Side-chain replacements in a minibinder against a cupin domain protein

The target was a cupin domain-containing protein from Streptosporangiaceae, possibly a single domain of it: MVVREAETEILTVAQVTGRLYADSSQVGGALSAQRITLGQGASGASPHHHTRASELFYVLQGAAEILTGDRVLTAEQGDLVVVPPRAVHAFAAAPGTEADLLVVVTPGIERFEYFRQLQRVAKGEAALESILDTQDLYDNHFDENQVWQQHLLRRARPFPVSVSSRGAGEGPGRMSRA

The starting design was a 71-residue minibinder: QKTITVWAYYDPQTNRIVFVIPPEVSEDDVREVIEVLRRAFPNEELRVRRVGPYTRVSLRATEELRELARR

The two are predicted to dock like this:
Amino acid sequence: MVVREAETEILTVAQVTGRLYADSSQVGGALSAQRITLGQGASGASPHHHTRASELFYVLQGAAEILTGDRVLTAEQGDLVVVPPRAVHAFAAAPGTEADLLVVVTPGIERFEYFRQLQRVAKGEAALESILDTQDLYDNHFDENQVWQQHLLRRARPFPVSVSSRGAGEGPGRMSRA
Amino acid sequence: QKTITVWAYYDPQTNRIVFVIPPEVSEDDVREVIEVLRRAFPNEELRVRRVGPYTRVSLRATEELRELARR
């Protein structure tokens, strides 16, 4: 089986571009494969795990930061990272660089429709619940992860919020001071 | 009035902007921050979650919010 790059379905959300190469049914359940391209410093997948599949990341260009289990590592062009079943993982382009990743799961997960649904949610065409309600269907289980949370905070933008002093009256001028 | 710094980032898997309130912020001030965010984004449902010592407030991302968090 050969999948030509020009034949791939392309899905774009903000600075994330996905190219869909092989879905599980096309290869007898052996694997599924996509290429994920992240703009400079862009986030990819949030923390999640698969119950039966390993996930492989091969860095084609640039560098990625990858949560694997309980730590974040940096993978550079030519590096291979393999996450075993049930290990929590997440990824983003490293600060100051893009990341271009070949992503393979094995055994395969039938999940082209999952990526299509992610794009619909991003466009406001579907509700977030449509993703959260299909975690068993796609074997994609979201996890809260303090290590990744702290990692993202080191990269997050500060956002000042003006609040009223406790006991202060409400007045027209309060809003003008935000 | 006082200024409380929170942190913002974008989650592309859920298309949500996440605001993170540091643990040193008092519970009264957390409530006030949430109300300010609710008034600033009145057409979006806020989700409030605790992640370790932090309070997370997230909402559906608009293009404006994605730009805000990218820097």
């Amino acid at each position: 089986m050969v999948v030509r790059e020009a034949e791939t379905e392309i899905l774009t959300v903000a600075q994330v571009t996905g190219r869909l190469y092989a879905d599980s049914s096309q290869v007898g359940g052996a694997l599924s494969a996509q290429r994920i391209t992240l703009g400079q410093g862009a986030s990819g997948a949030s923390p999640h795990h698969h119950t039966r599949a390993s996930e492989l990341f091969y860095v084609l260009q640039g560098a990625a930061e990858i949560l694997t289990g309980d730590r974040v590592l940096t993978a550079e062009q030519g590096d291979l990272v393999v996450v075993p079943p049930r290990a929590v993982h997440a990824f983003a382009a490293a600060p100051g660089t893009e990341a271009d990743l070949l992503v393979v799961v094995t055994p395969g997960i039938e999940r082209f429709e999952y990526f299509r649904q992610l794009q619909r949610v991003a466009k406001g065409e579907a509700a977030l619940e449509s993703i959260l309600d299909t975690q068993d269907l796609y074997d994609n289980h979201f996890d809260e992860n303090q290590v990744w949370q702290q990692h993202l905070l080191r990269r997050a933008r500060p956002f000042p919020v003006s609040v009223s002093s406790r006991g202060a009256g409400e007045g027209p001028g309060r809003m003008s001071r935000a | 009035q006082k200024t409380i710094t929170v942190w913002a980032y974008y989650d592309p898997q859920t298309n949500r902007i996440v605001f993170v309130i540091p643990p040193e912020v008092s519970e009264d001030d957390v409530r006030e921050v949430i109300e300010v965010l609710r008034r600033a984004f009145p057409n979006e449902e806020l989700r409030v979650r605790r992640v370790g010592p932090y309070t997370r407030v997230s909402l559906r991302a608009t293009e404006e919010l994605r730009e805000l968090a990218r820097r």

The site on the target took in a patch around Val16, Gly44 and Ala45, a largely helical region from Leu118 to Leu132, and a long stretch from Glu144 to Arg177 that included a helix and a strand. All structures and effects described here came from computational prediction, and none was confirmed by experiment.

The first mutant, p.Tyr10Glu + p.Gln13Phe, scored above the starting design, which had no reliable placement on the target, and became the working design. The binder's new loop residue Phe13 lay against target Val16, Gly44 and Ala45, while Glu10, in its first strand, only grazed target Ser43. An aromatic ring plausibly suited these small nonpolar residues, although the two replacements were not separated.

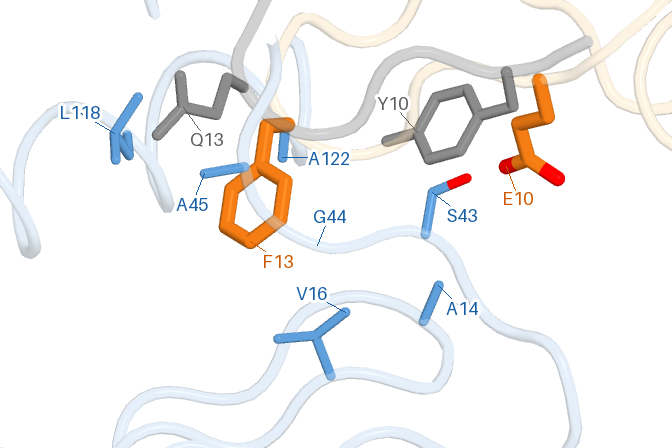
The replacements p.Tyr10Glu + p.Gln13Phe near target Val16, Ser43, Gly44 and Ala45, with old side chains gray, new ones orange and target residues blue. Throughout, dashed lines are the polar contacts of just the one model drawn; a bond that most other predictions lack is treated as absent in the text.

In the binder's second strand, p.Asn15Asp had a strongly negative predicted effect. Asn15 had rested on target Ala122, and the mutant could no longer be placed with confidence. Aspartate is about the size of asparagine, so the added charge or the lost hydrogen-bond donor was the likely cause.

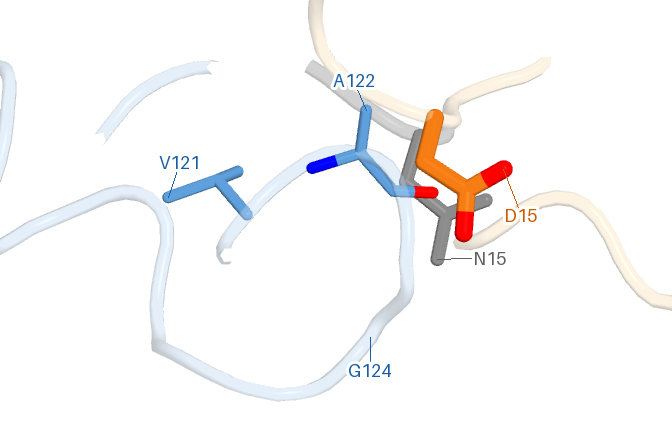
The replacement p.Asn15Asp, overlaid on the working design's pose beside target Val121, Ala122 and Gly124.

The mutant p.Ala8Tyr + p.Glu10Asp + p.Phe13Ala + p.Ala69Gln scored far below the working design. Binder Ala8 had shared a backbone hydrogen bond with target Arg157 and Phe13 had covered its nonpolar patch, whereas Glu10 and Ala69 had made only glancing contacts. The mutant had no dependable binding arrangement, and no single replacement could be blamed.

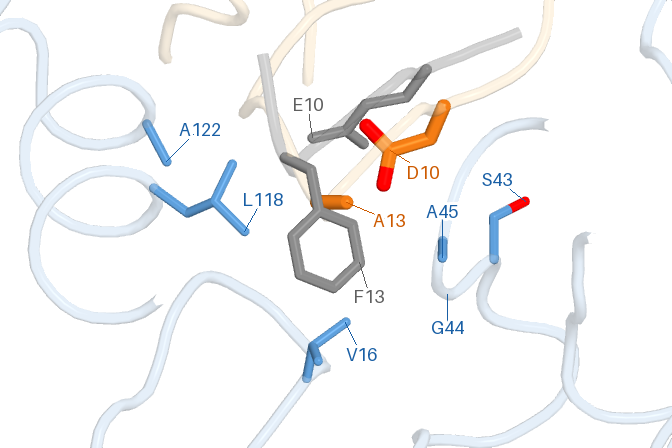
The replacements p.Glu10Asp + p.Phe13Ala near target Val16, Ser43, Gly44 and Ala45.

With p.Arg47Tyr, in the third strand, the predicted effect was strongly positive, and the replacement was kept. Binder Arg47 had formed a salt bridge with target Glu129; the tyrosine instead settled against target Leu128 and Leu132. Covering these leucines was probably worth more than the ion pair. Elsewhere, binder Phe13 reached target Ile36 and Leu118, while binder Arg56 lost a salt bridge to target Glu144.

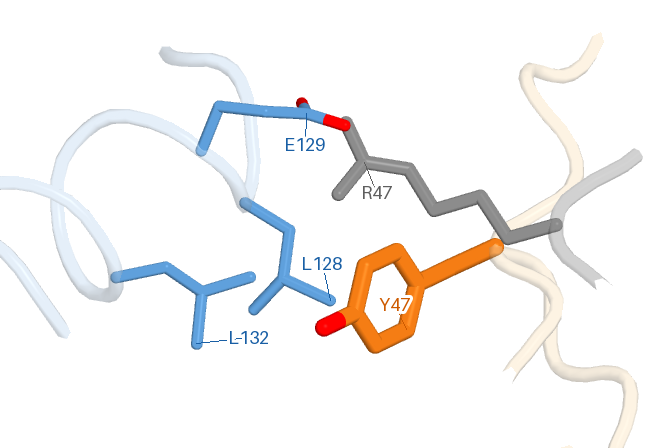
The replacement p.Arg47Tyr with target Leu128, Glu129 and Leu132.

The combination p.Lys2Arg + p.Trp7Tyr + p.Val36Ile + p.Arg39Lys scored below the working design. Binder Arg2 kept the backbone pairing with target Val163 but sat near target Arg166, a possible source of repulsion. In the binder's first helix, residue 36 shifted from target Val161 and Val163 to the Gly173–Met175 loop, and Lys39 brushed target Pro172. Binder Tyr7 traded target Ala156 for Pro158, and the hydrogen bond from binder Tyr9 to target Gln149 disappeared. Any of these changes could have contributed.

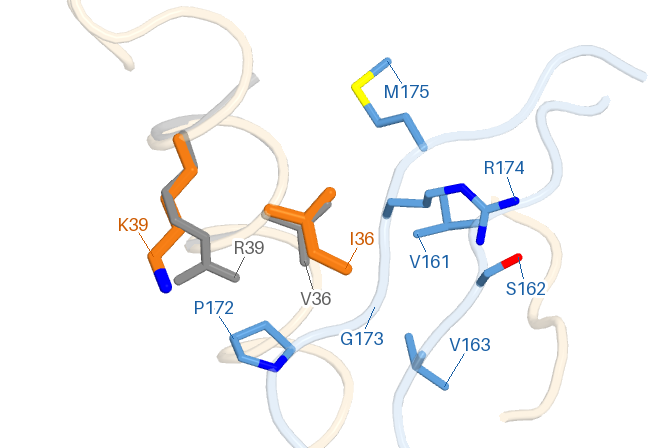
The replacements p.Val36Ile + p.Arg39Lys with target Val161, Val163 and Pro172 to Met175.

For p.Gln1Ser + p.Phe13Ala + p.Thr14Leu + p.Arg71Gln the predicted effect was about neutral, and the working design was retained. Binder Ala13 only skimmed the surface where the ring had been, but neighbouring Leu14 made a firmer contact with target Leu118 than threonine had, which may have compensated. The new residues at the binder's two ends touched the target lightly.

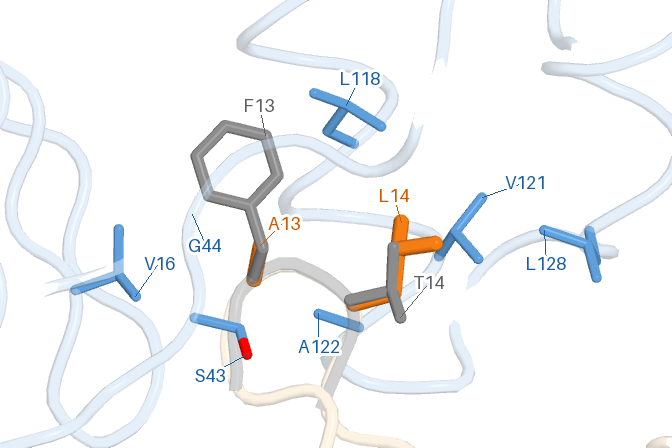
The replacements p.Phe13Ala + p.Thr14Leu near target Val16, Gly44, Leu118 and Ala122.

In the first strand, p.Trp7Thr scored far below the working design. Both side chains contacted target Leu153 and Ala156, but the mutant lost the hydrogen bonds from binder Tyr9 and Arg56 to target Gln149. The large indole presumably filled this part of the interface and supported nearby contacts as threonine could not.

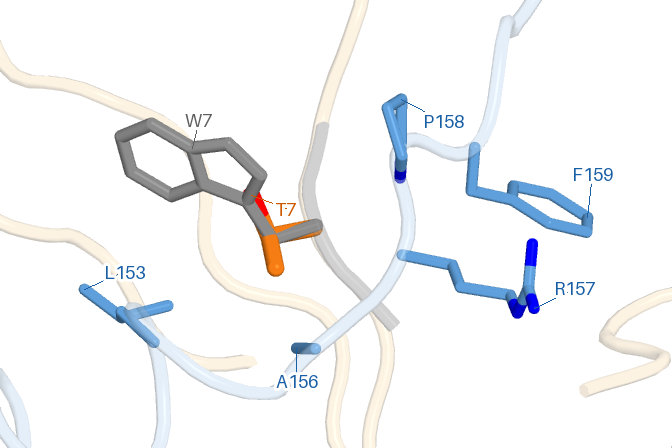
The replacement p.Trp7Thr with target Leu153 and Ala156 to Phe159.

The predicted effect of p.Arg60Lys + p.Leu68Phe was strongly negative. In the binder's fourth strand, Lys60 scarcely reached target Gly124, on which arginine had rested. In its second helix, Phe68 met target Phe159 as leucine had. Other contacts came and went, including loss of the hydrogen bond from binder Arg56 to target Gln149, and the cost could not be assigned to either replacement.

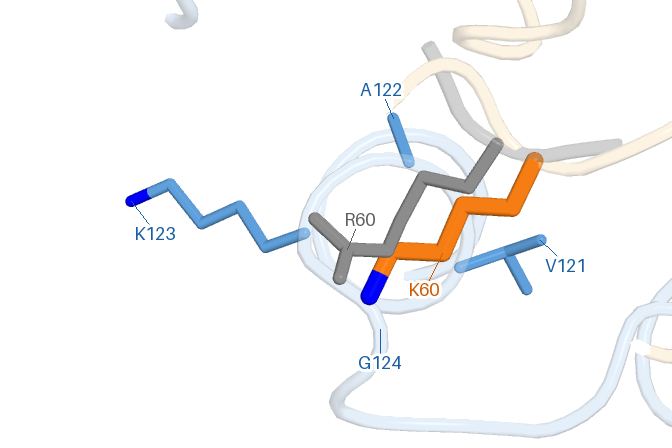
The replacement p.Arg60Lys beside target Val121 to Gly124.

On its own, p.Leu68Asp scored below the working design. The aspartate still lay against target Phe159, but a carboxylate was probably a poorer partner than leucine for that ring. Binder Arg56 again lost its bond to target Gln149, although binder Glu32 gained a salt bridge with target Arg166.

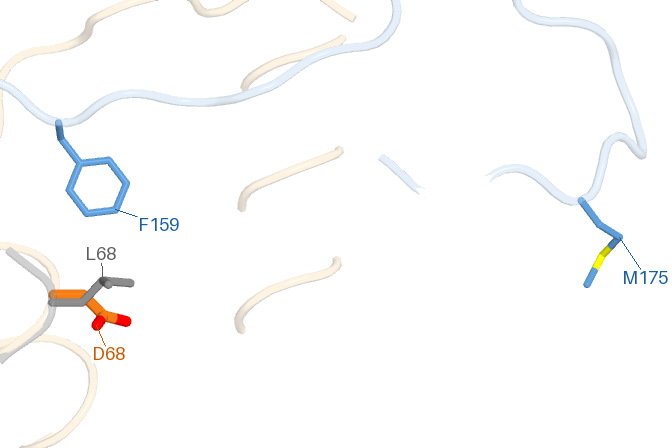
The replacement p.Leu68Asp with target Phe159 and Met175.

The mutant p.Phe13Arg + p.Asn15Val + p.Asp28Ser + p.Phe41Ala had a strongly negative predicted effect, and its position on the target was uncertain. It removed the binder's Phe13 ring, the Asn15 amide that had bonded to the backbone of target Ala122, and the Asp28 salt bridge with target Arg166. Each loss could have mattered. Binder Phe41 had made no consistent contact.

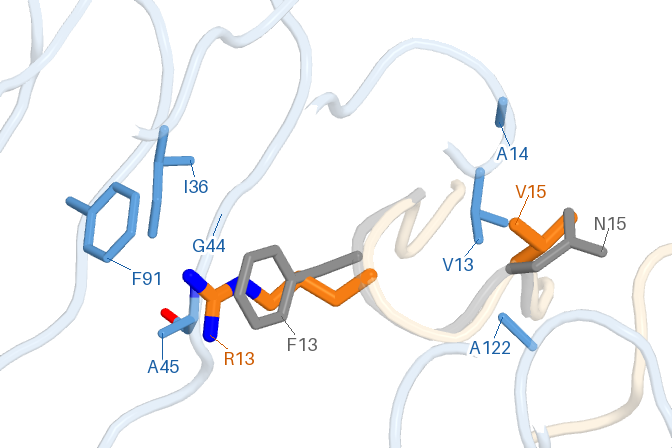
The replacements p.Phe13Arg + p.Asn15Val, overlaid on the working design's pose near target Val13, Ile36, Gly44, Ala45 and Ala122.

The single replacement p.Arg60Leu scored above the working design and was carried forward. Leucine kept the contact with target Gly124 and added Ala122, while binder Tyr54 gained a contact with target Gln150. This small, uncharged surface seemed to suit a compact hydrophobic side chain better than a long, charged one.

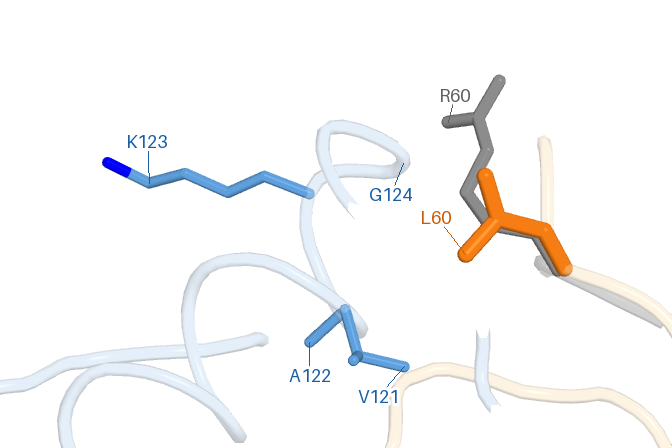
The replacement p.Arg60Leu beside target Val121 to Gly124.

For p.Thr5Met + p.Ala8Ile + p.Glu67Ala + p.Arg71Gln the predicted effect was positive, and all four entered the working design. In the binder's first strand, Met5 reached target Pro160 as well as Pro158. Binder Ile8 kept alanine's backbone bond to target Arg157 and its contact with Phe159, and now also leaned on Arg157. Binder Gln71 formed a backbone hydrogen bond to the same arginine, while residue 67 stayed out of steady contact. Fuller nonpolar packing along the paired strands was a reasonable explanation, though no replacement was isolated.

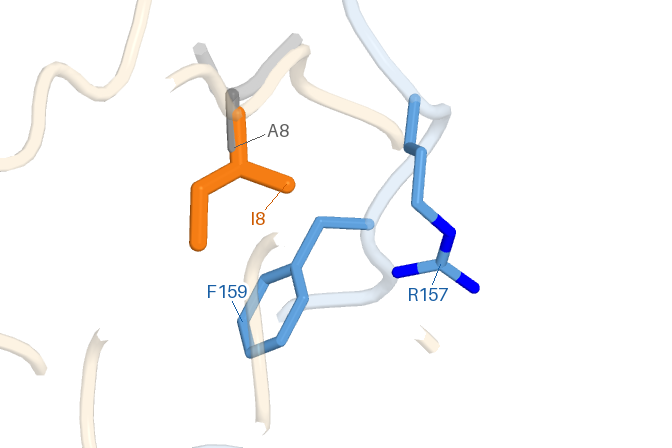
The replacement p.Ala8Ile with target Arg157 and Phe159.

The pair p.Pro53Leu + p.Arg70Gln scored below the working design. Binder Pro53 had rested on target Gln146, whereas Leu53 made a backbone hydrogen bond to it. Binder residue 70 only grazed target Arg157 in either form, and the salt bridge from binder Glu32 to target Arg166 was lost. Proline may have helped shape its loop, but the contacts gave no clear explanation.

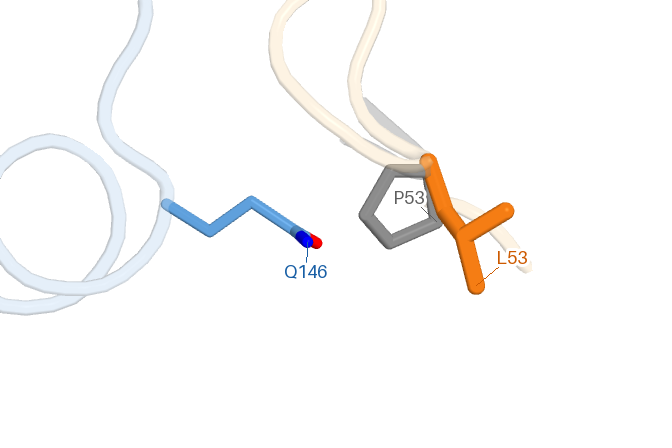
The replacement p.Pro53Leu next to target Gln146.

With p.Val20Leu + p.Glu32Arg + p.Glu64Ile + p.Gln71Gly, the binder scored far below the working design. Its helices lost the salt bridges from Glu32 to target Arg166 and from Glu64 to target Arg177. Binder Leu20 kept valine's contact with target Gln149 but not Leu153, and Gly71 lacked the hydrogen bond to target Arg157. Removing acidic partners from an arginine-rich stretch was a plausible, but unseparated, part of the cost.

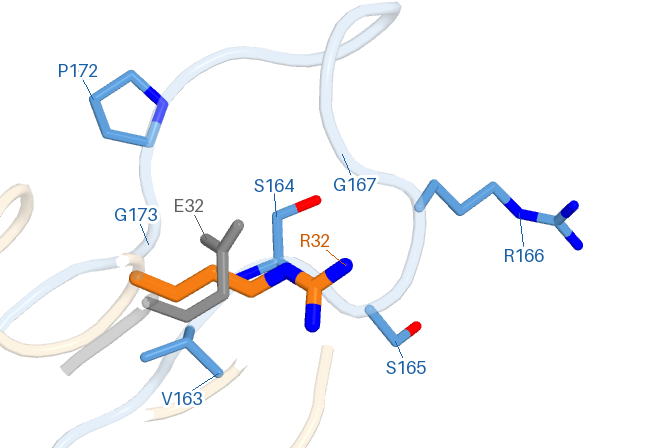
The replacement p.Glu32Arg near target Val163, Arg166 and Pro172.

Made alone, p.Phe13Ala had a strongly negative predicted effect. The ring had covered target Val16, Gly44 and Ala45, while alanine met only Ser43 and Gly44, and binder Pro12 also lost hold of target Val16. This supported a role for the ring's bulk. The earlier neutral mutant containing Ala13 may have been rescued by Leu14, although it differed at other positions too.

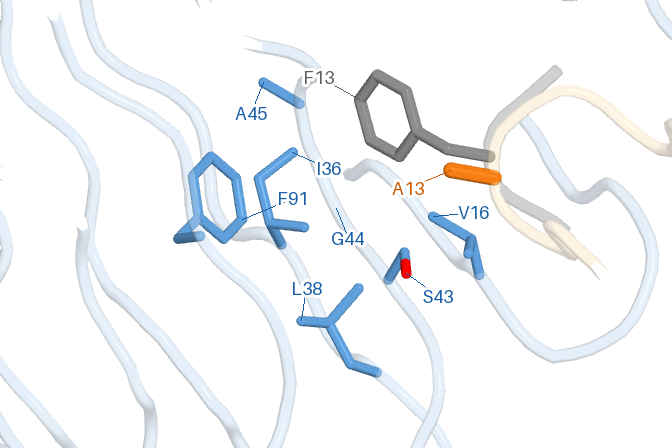
The replacement p.Phe13Ala among target Val16, Ile36, Ser43, Gly44 and Ala45.

The best design overall carried p.Thr5Met + p.Ala8Ile + p.Tyr10Glu + p.Gln13Phe + p.Arg47Tyr + p.Arg60Leu + p.Glu67Ala + p.Arg71Gln. It scored far above the start, with a confidently predicted interface, and had this sequence: QKTIMVWIYEDPFTNRIVFVIPPEVSEDDVREVIEVLRRAFPNEELYVRRVGPYTRVSLLATEELRALARQ

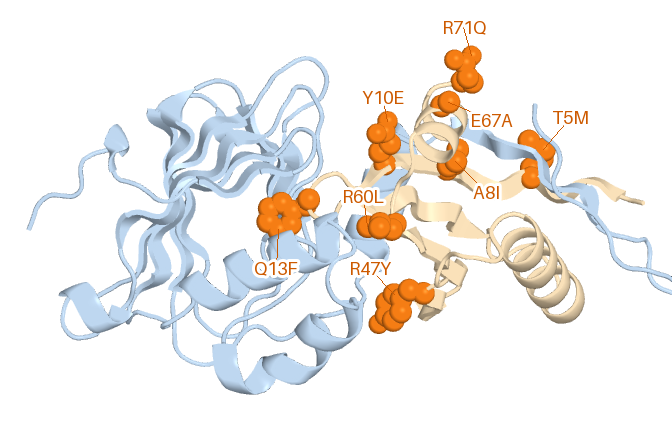
The whole final complex, with the target pale blue, the binder pale orange and side chains that differ from the start as orange spheres.

The predictions favored a binder whose first strand paired through its backbone with target Arg157 to Val163 and carried substantial nonpolar side chains: Trp7, and less certainly Met5 and Ile8. Single replacements also supported an aromatic ring at binder position 13 over target Val16, Gly44 and Ala45, tyrosine at 47 against target Leu128 and Leu132, leucine at 60 beside target Ala122 and Gly124, and leucine at 68 on target Phe159. Among the binder's polar residues, the predictions favored a neutral amide at 15 and, on evidence from a combined mutant only, glutamates at 32 and 64 facing target Arg166 and Arg177. They disfavored shrinking binder Trp7 or Phe13 alone, placing aspartate at 15 or 68, and leaving long basic side chains at 47 and 60 where hydrophobic ones could cover the target's surface.